# Fitting an antibody to the saposin-like domain of phytepsin

How does an antibody grip a surface where oily side chains sit beside polar and charged ones? Burying the first kind is favorable, while burying the second costs hydrogen bonds to water that need replacing. The helices and loops of our target, the saposin B-type domain of barley phytepsin, pose this problem.

Target sequence: VVSQECKTIVSQYGQQILDLLLAETQPKKICSQVGLCTFDGTRGVSAGIRSVVDDEPVKSNGLRADPMCSACEMAVVWMQNQLAQNKTQDLILDYVNQLCNRLPSP

Starting antibody Fv: VH: EVQLVQSGAEVKKPGESLKISCKGSGYDFTDGFIGWVRQMPGKGLEWMGLIIPFWDYTEYSPSFQGQVTISADKSITTAYLQWSSLKASDTAMYYCARRGLAGGEGGDSWGQGTLVTVSS VL: DIVMTQTPLSSPVTLGQPASISCRSSQSLLNSDGKNYLSWLQQRPGQPPRLLIYEASNRASGVPDRFSGSGAGTDFTLKISRVEAEDVGVYYCMQDVYFTATFGGGTKVEIK

Here is the predicted structure of the unmutated complex.
């Protein structure tokens, strides 16, 4: 499950994500901009969710309901880590794709 | 360089709760997995499970599913192994180990171990 | 789960003589990335495990060249070309193809 979503993110959205990382660092925002996550633009305004402000922490990886969103956020973190090491975009995409192969398959 | 420092030895009675810790340093805590390994006295190594701290994703070996809880606190780069009710058979040495996401040598580090003794 | 079967259980050796340890897995450890996710660990008496070999055949930093690993797929071997007194301990093979690891039962190397 996670491996297939991960590979899809890298192959179809990887370059777009890397381009967005030039201006934005939050995984949820980037994944919302590519259409894989629901963006909650401000804290405490999400319909049906009371945890954003005081009661529960906001989940940074999005695992609760949407496998594509959570896979996207994970891939963004991996790409950010590689960018911090001054890797080229091609090397970053290859590295993250190799990591996808290590995730469980259904 | 990469270091995993575990909490100290514990002497407990059956039925008590326990939470032991593994603090990592010298690496990006979000780049890797923390695994927990049990070694009963005189026995081999047993993989208990792992956590990917950034993703708050845990996976347990079947033998340990429901027996322990693995968690992490990213703000202090610490992973935890927790029992709600200890048994005498939980007497063992417990190691944490870090594995890199891509495999290879970088990121393979072991903590010094935490001896847990559970006796009446 | 991937079952790791390790032989022998005990390997008493004369100083300076070779030792060989076998590890067999119930499934291939070759990932689609072309790597065999098999490691060899050394545990000296009273110490935590230490990485010796990763990806079946690569020596970790600081590991003497008398240690070598070979094999692929489901069959792997650790060799110590000339056993020294400091090599006494228990050796484990370990796989982590999909992050969750499993270990072989261990092989005790001791001087006879």
């Amino acid at each position: 499950v996670v491996s297939q979503e991960c590979k899809t993110i890298v192959s179809q959205y990887g370059q777009q994500i890397l381009d967005l990382l030039l201006a934005e660092t939050q995984p949820k925002k980037i994944c919302s901009q590519v259409g894989l996550c629901t963006f909650d633009g401000t804290r405490g305004v999400s319909a049906g969710i009371r945890s954003v402000v005081d009661d529960e922490p906001v989940k940074s990886n999005g695992l609760r309901a949407d496998p594509m969103c959570s896979a996207c956020e994970m891939a963004v973190v991996w790409m950010q880590n590689q960018l911090a090491q001054n890797k080229t975009q091609d090397l970053i995409l290859d590295y993250v794709n190799q990591l996808c192969n290590r995730l469980p398959s259904p | 360089e990469v270091q995993l420092v575990q909490s100290g030895a514990e002497v407990k009675k059956p039925g008590e709760s326990l939470k032991i810790s593994c603090k990592g340093s010298g690496y990006d805590f979000t780049d890797g997995f923390i695994g927990w390994v049990r070694q009963m006295p005189g026995k081999g190594l047993e993989w208990m499970g792992l956590i990917i701290p950034f993703w708050d994703y845990t996976e347990y070996s079947p033998s340990f599913q429901g027996q322990v809880t693995i968690s992490a606190d990213k703000s202090i780069t610490t992973a935890y192994l927790q029992w709600s009710s200890l048994k005498a058979s939980d007497t063992a040495m417990y190691y944490c180990a870090r594995r890199g996401l891509a495999g290879g040598e970088g990121g393979d580090s072991w903590g010094q171990g935490t001896l847990v003794t559970v006796s009446s | 789960d991937i079952v790791m079967t390790q032989t022998p259980l005990s390997s008493p050796v004369t100083l300076g003589q070779p030792a060989s340890i076998s590890c067999r897995s119930s499934q291939s450890l070759l990932n689609s990335d072309g790597k065999n996710y098999l490691s060899w660990l050394q545990q000296r008496p009273g110490q935590p495990p230490r990485l010796l070999i990763y990806e079946a055949s690569n020596r970790a930093s600081g590991v003497p060249d008398r240690f070598s690993g070979s094999g692929a797929g489901t069959d792997f071997t650790l060799k110590i070309s000339r056993v020294e007194a400091e090599d006494v301990g228990v050796y484990y093979c370990m796989q982590d193809v999909y992050f969750t690891a499993t270990f072989g039962g261990g092989t005790k190397v001791e001087i006879k």

All structures and binding changes here are computed, not measured. Residues are numbered sequentially along each chain; antibody residues are marked VH or VL, and the others belong to the target. Each step is compared with the working design, the best so far.

## Step 1: VH F54W+E59Y

Problem: The starting antibody has no reliably predicted placement, so the contacts of VH Phe54 and Glu59, in CDR-H2, are unknown. What do larger aromatics do here?

Solution: Predicted binding is essentially unchanged. Placement remains uncertain, and the substitutions are dropped.

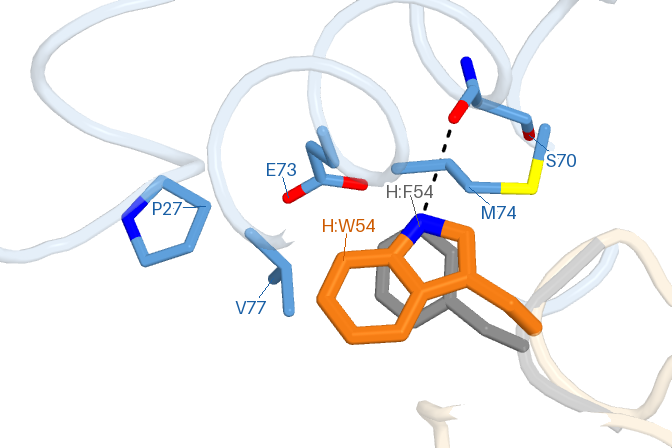
VH F54W near target Met74 and Val77, with the old binder overlaid on the new pose (old side chain gray, new orange, target blue). Throughout, dashed lines are the polar contacts of just the one model drawn; the text goes by what most predictions agree on, which may be fewer bonds.

## Step 2: VH F33Y+F54L and VL S32D

Problem: VH Phe33 (CDR-H1), VH Phe54 and VL Ser32 (CDR-L1) have no established partners. What happens when they gain a hydroxyl, lose a ring and gain a charge, respectively?

Solution: The prediction is about level. There is still no dependable interface to interpret, and the starting design stays.

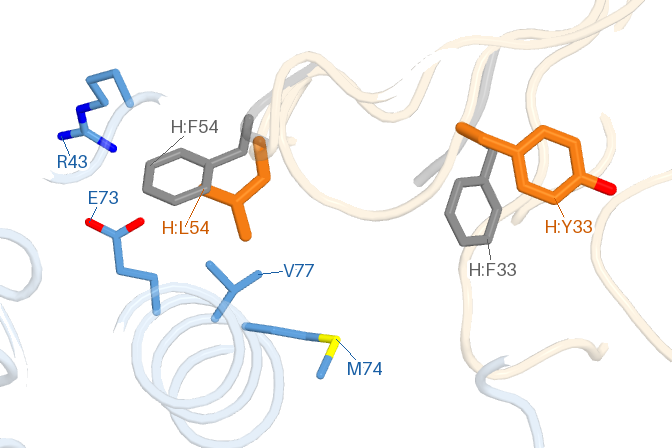
VH F33Y+F54L near target Arg43, Met74 and Val77, with the old binder overlaid on the new pose.

## Step 3: VH F54L+W55I

Problem: VH Phe54 and Trp55 are aromatic neighbors in CDR-H2, with contacts unknown. What if both become aliphatic?

Solution: Predicted binding is far stronger, and this becomes the working design. VH Leu54 and Ile55 both rest against target Val77 and Trp78, and the isoleucine also reaches Met74. Smaller, branched side chains probably fit this hydrophobic helix face better, though neither substitution is tested alone.

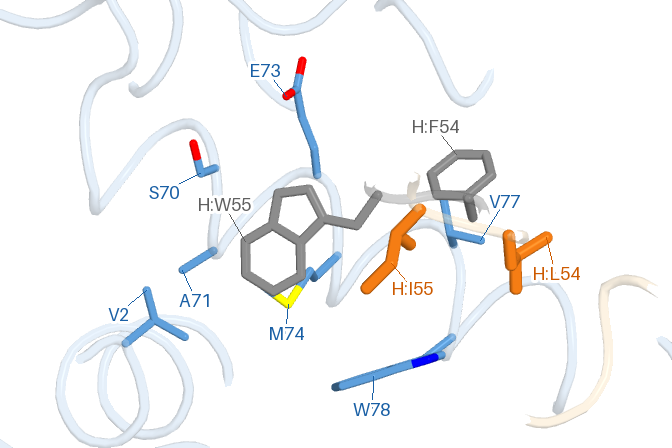
VH F54L+W55I beside target Met74, Val77 and Trp78.

## Step 4: VH A102V and VL S32D+T100L

Problem: VH Ala102 (CDR-H3) touches target Tyr95, VL Ser32 hydrogen-bonds to Asn101, and VL Thr100 (CDR-L3) has no lasting contact. How do two greasier residues and an acid fare?

Solution: The variant comes out ahead in the prediction, and all three substitutions carry forward. VH Val102 reaches target Leu99 as well as Tyr95. VL Asp32 only grazes Lys7 and Asn101, while VL Leu100 finds no steady partner. Extra hydrophobic burial by valine is plausible, but its share cannot be separated.

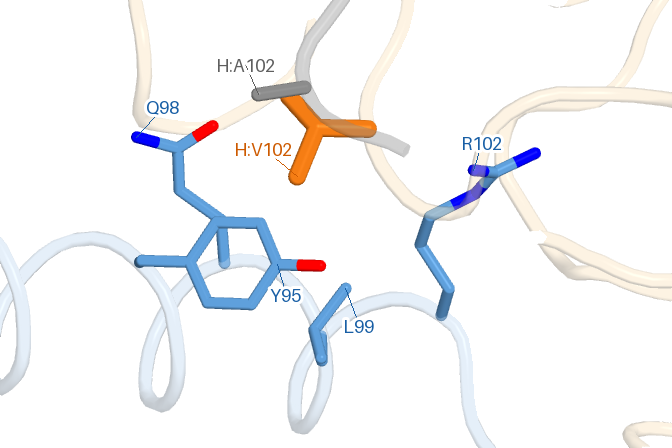
VH A102V beside target Tyr95, Gln98 and Leu99.

## Step 5: VH L54T+Y57Q+E59M

Problem: In CDR-H2, VH Leu54 now contacts target Val77 and Asn81, VH Tyr57 covers Leu103, and VH Glu59 meets Pro104. What follows from replacing all three?

Solution: Predicted affinity decreases sharply, so the working design stands. VH Gln57 hydrogen-bonds to target Arg50, but VH Thr54 and Met59 merely brush the surface. New polar contacts apparently cannot repay the lost packing.

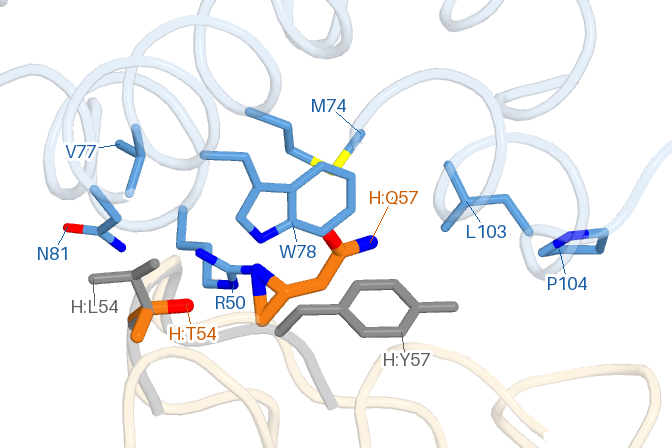
VH L54T+Y57Q with target Arg50, Val77 and Leu103.

## Step 6: VL F99V

Problem: VL Phe99, in CDR-L3, lies against target Arg102 and Leu103 and shares a backbone-to-backbone hydrogen bond with the arginine. What does a smaller hydrophobe do?

Solution: It underperforms in silico and is set aside. Valine still touches Arg102 but loses the hydrogen bond and Leu103, and VH Tyr57 leaves that leucine too. The ring probably helps seat this target loop.

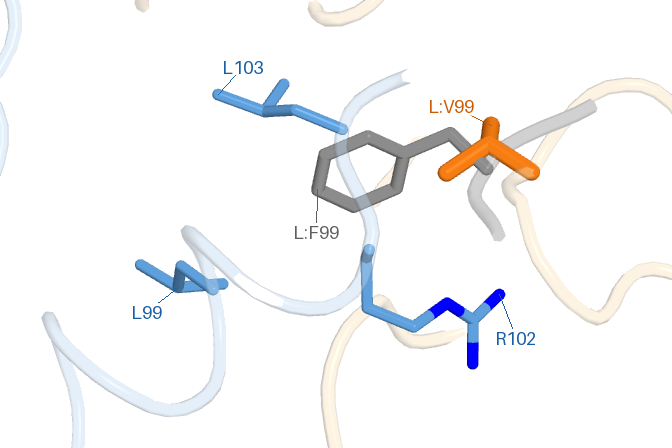
VL F99V beside target Leu99, Arg102 and Leu103.

## Step 7: VH F33Y+I55F+R99Q

Problem: VH Phe33 skims target Arg102, VH Ile55 nestles among Met74, Val77 and Trp78, and VH Arg99 (CDR-H3) lacks a steady partner. How does this trio respond to substitution?

Solution: The variant comes out far behind in the prediction and is dropped. VH Phe55 keeps the helix contacts and adds target Val52, while contacts at the other two positions are unchanged. Elsewhere, VH Tyr57 and VL Phe99 both lose Leu103, so the added bulk may unseat the antibody from the loop.

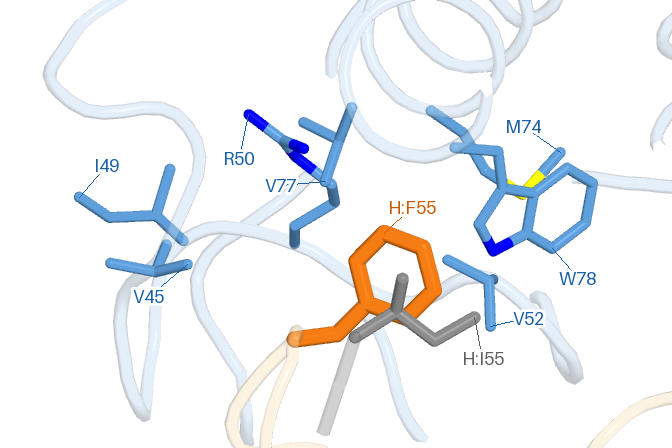
VH I55F among target Val52, Met74, Val77 and Trp78.

## Step 8: VH L54W and VL D32K

Problem: VH Leu54 sits against target Val77 and Asn81, and VL Asp32 lightly touches Lys7 and Asn101. What do a big ring and a charge reversal bring?

Solution: Predicted binding is weaker, and neither is kept. Tryptophan retains only Val77, while VL Lys32 lands near target Lys7. Poorer fit, charge repulsion or both could be responsible.

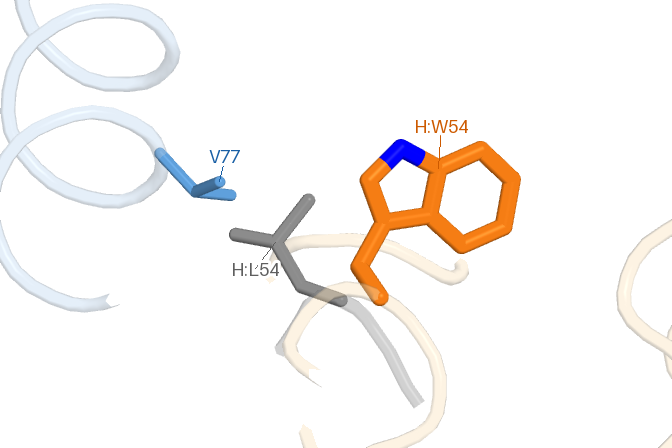
VH L54W beside target Val77, with the old binder overlaid on the new pose.

## Step 9: VH Y57K and VL Y98W

Problem: VH Tyr57 contacts target Leu103, and VL Tyr98 (CDR-L3) flanks Arg102. What if one tyrosine becomes charged and the other grows?

Solution: The pair is predicted to weaken binding greatly and is discarded. VL Trp98 spreads along target Arg102 through Ser105, but VH Lys57 holds nothing steadily and VL Phe99 loses Leu103. Losing those aromatic contacts may outweigh the tryptophan's gains.

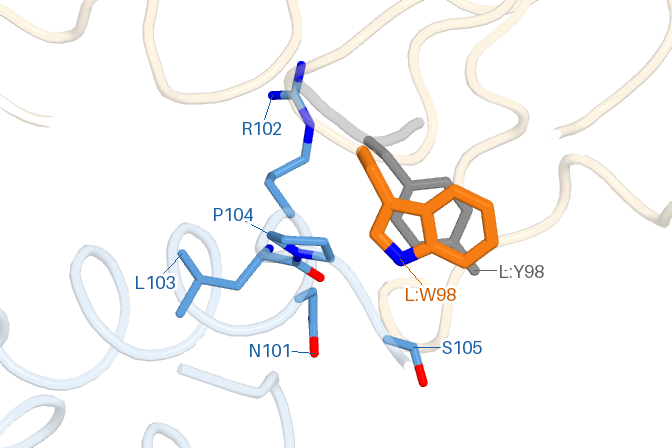
VL Y98W along target Asn101 through Ser105.

## Step 10: VH L54F+L101F

Problem: VH Leu54 touches target Val77 and Asn81. VH Leu101 (CDR-H3) meets target Leu99, and its backbone hydrogen-bonds to Arg102. How do phenylalanines compare?

Solution: They underperform badly in silico, so both leucines stay. The antibody shifts: VH Phe101 moves to target Trp78, VH Phe54 keeps only Val77, and VH Ile55 loses both of those residues. The rings seem too bulky for the existing fit.

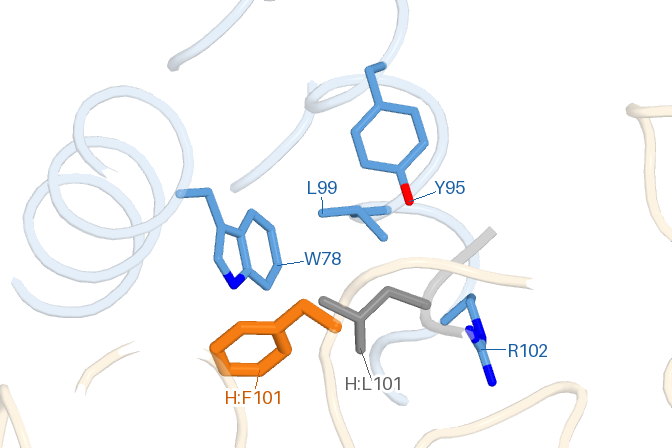
VH L101F with target Trp78, Tyr95, Leu99 and Arg102.

## Step 11: VL F99E

Problem: VL Phe99 leans on target Leu103 and positively charged Arg102. What does a negative charge do in its place?

Solution: Predicted affinity decreases steeply, and phenylalanine stays. The antibody can no longer be placed reliably. Together with the valine result, this suggests that the position needs a broad nonpolar surface more than an opposite charge.

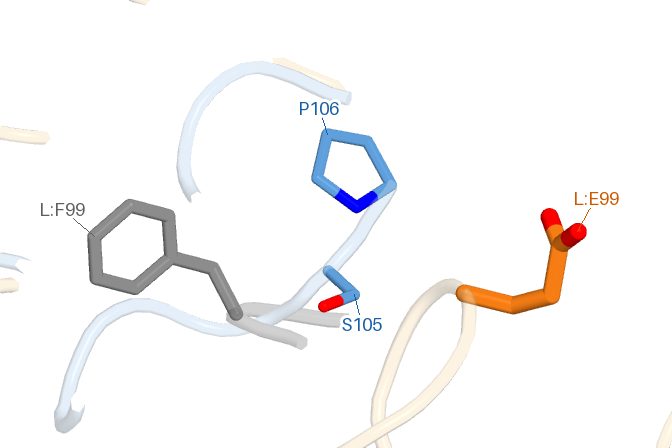
VL F99E near target Ser105 and Pro106, with the old binder overlaid on the new pose.

## Step 12: VH Y57K and VL K35N+F99K

Problem: VH Tyr57 and VL Phe99 share target Leu103, the latter also holding Arg102, while VL Lys35 (CDR-L1) has no regular contact. What if both rings become lysines and that lysine becomes asparagine?

Solution: Predicted binding is much weaker, and the set is rejected. No trustworthy placement remains, so contacts cannot explain it, though trading rings for positive charges near Arg102 is a likely cost.

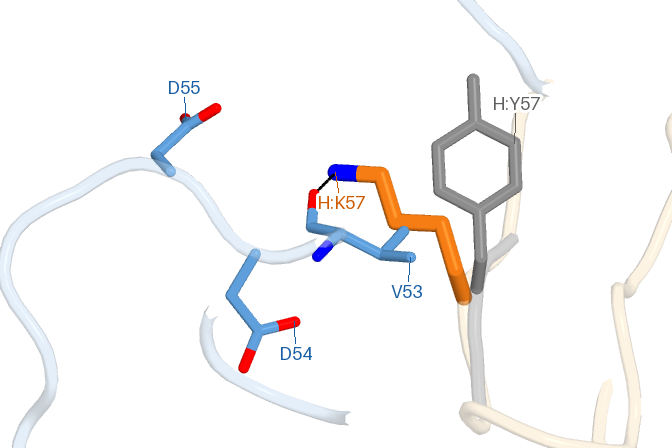
VH Y57K near target Val53, Asp54 and Asp55, with the old binder overlaid on the new pose.

## Step 13: VH G103P

Problem: VH Gly103, in CDR-H3, makes only glancing contact with target Arg102. What happens when flexible glycine becomes rigid proline?

Solution: The substitution is predicted to strengthen binding and joins the working design. Proline presses against Arg102, although that arginine loses its hydrogen bond to the VH Gly100 backbone and now lies near positively charged VH Arg99. Added packing and a stiffer loop probably outweigh those costs.

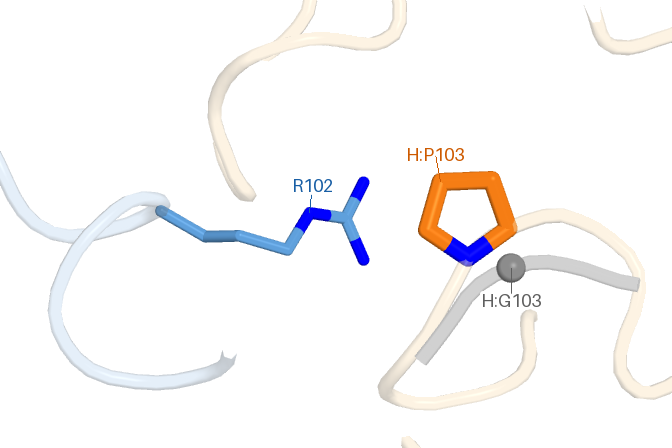
VH G103P beside target Arg102.

## Step 14: VH V102G+E105R and VL V97T

Problem: In CDR-H3, VH Val102 contacts target Tyr95 and Gln98, and VH Glu105 grazes Tyr95. The backbone of VL Val97 (CDR-L3) hydrogen-bonds to Arg102. What comes of replacing both valines and reversing the charge?

Solution: This variant comes out behind in the prediction and is not kept. VL Thr97 preserves the backbone bond and VH Gly102 adds one to Arg102, but VH Arg105 has no stable partner. Lost packing on target Tyr95, and between VH Leu101 and target Leu99, may explain the decline.

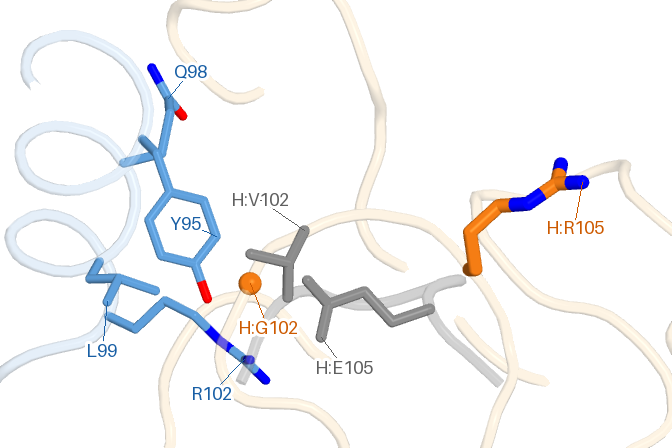
VH V102G+E105R with target Tyr95, Gln98, Leu99 and Arg102.

## What this target wants

The best design comes from step 13 and far outperforms the start in silico, with a confidently modelled interface. It carries VH F54L+W55I+A102V+G103P and VL S32D+T100L.

Final sequence: VH: EVQLVQSGAEVKKPGESLKISCKGSGYDFTDGFIGWVRQMPGKGLEWMGLIIPLIDYTEYSPSFQGQVTISADKSITTAYLQWSSLKASDTAMYYCARRGLVPGEGGDSWGQGTLVTVSS VL: DIVMTQTPLSSPVTLGQPASISCRSSQSLLNDDGKNYLSWLQQRPGQPPRLLIYEASNRASGVPDRFSGSGAGTDFTLKISRVEAEDVGVYYCMQDVYFLATFGGGTKVEIK

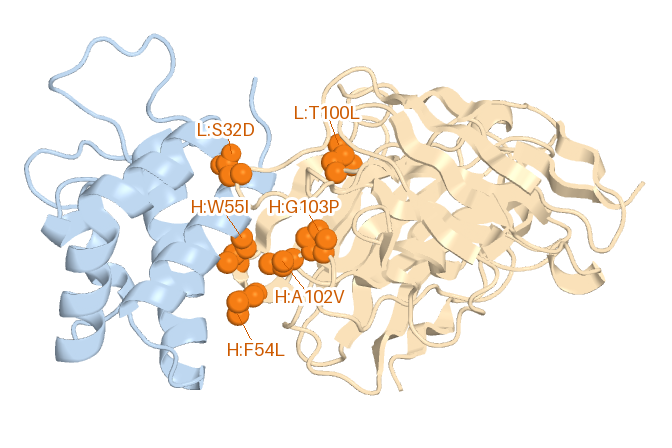
The final complex, with the target pale blue, the antibody pale orange and substituted side chains as orange spheres.

On the helices, the predictions favor branched aliphatic side chains: VH Leu54 and Ile55 against the patch of target Met74, Val77, Trp78 and Asn81, and VH Leu101 and Val102 against Tyr95, Gln98 and Leu99. These preferences are inferred from combined substitutions.

At the loop, they favor enclosing target Arg102 with VH Pro103, VL Tyr98 and VL Phe99, supported by backbone hydrogen bonds and a salt bridge from VL Asp96. The rings of VH Tyr57 and VL Phe99 cover target Leu103. Single substitutions give the clearest support for VL Phe99 and VH Pro103.

The predictions argue against bulky aromatics at VH 54, 55 and 101, polar replacements for VH Tyr57, and a small or charged residue at VL 99. New hydrogen bonds elsewhere generally do not appear to repay lost hydrophobic packing.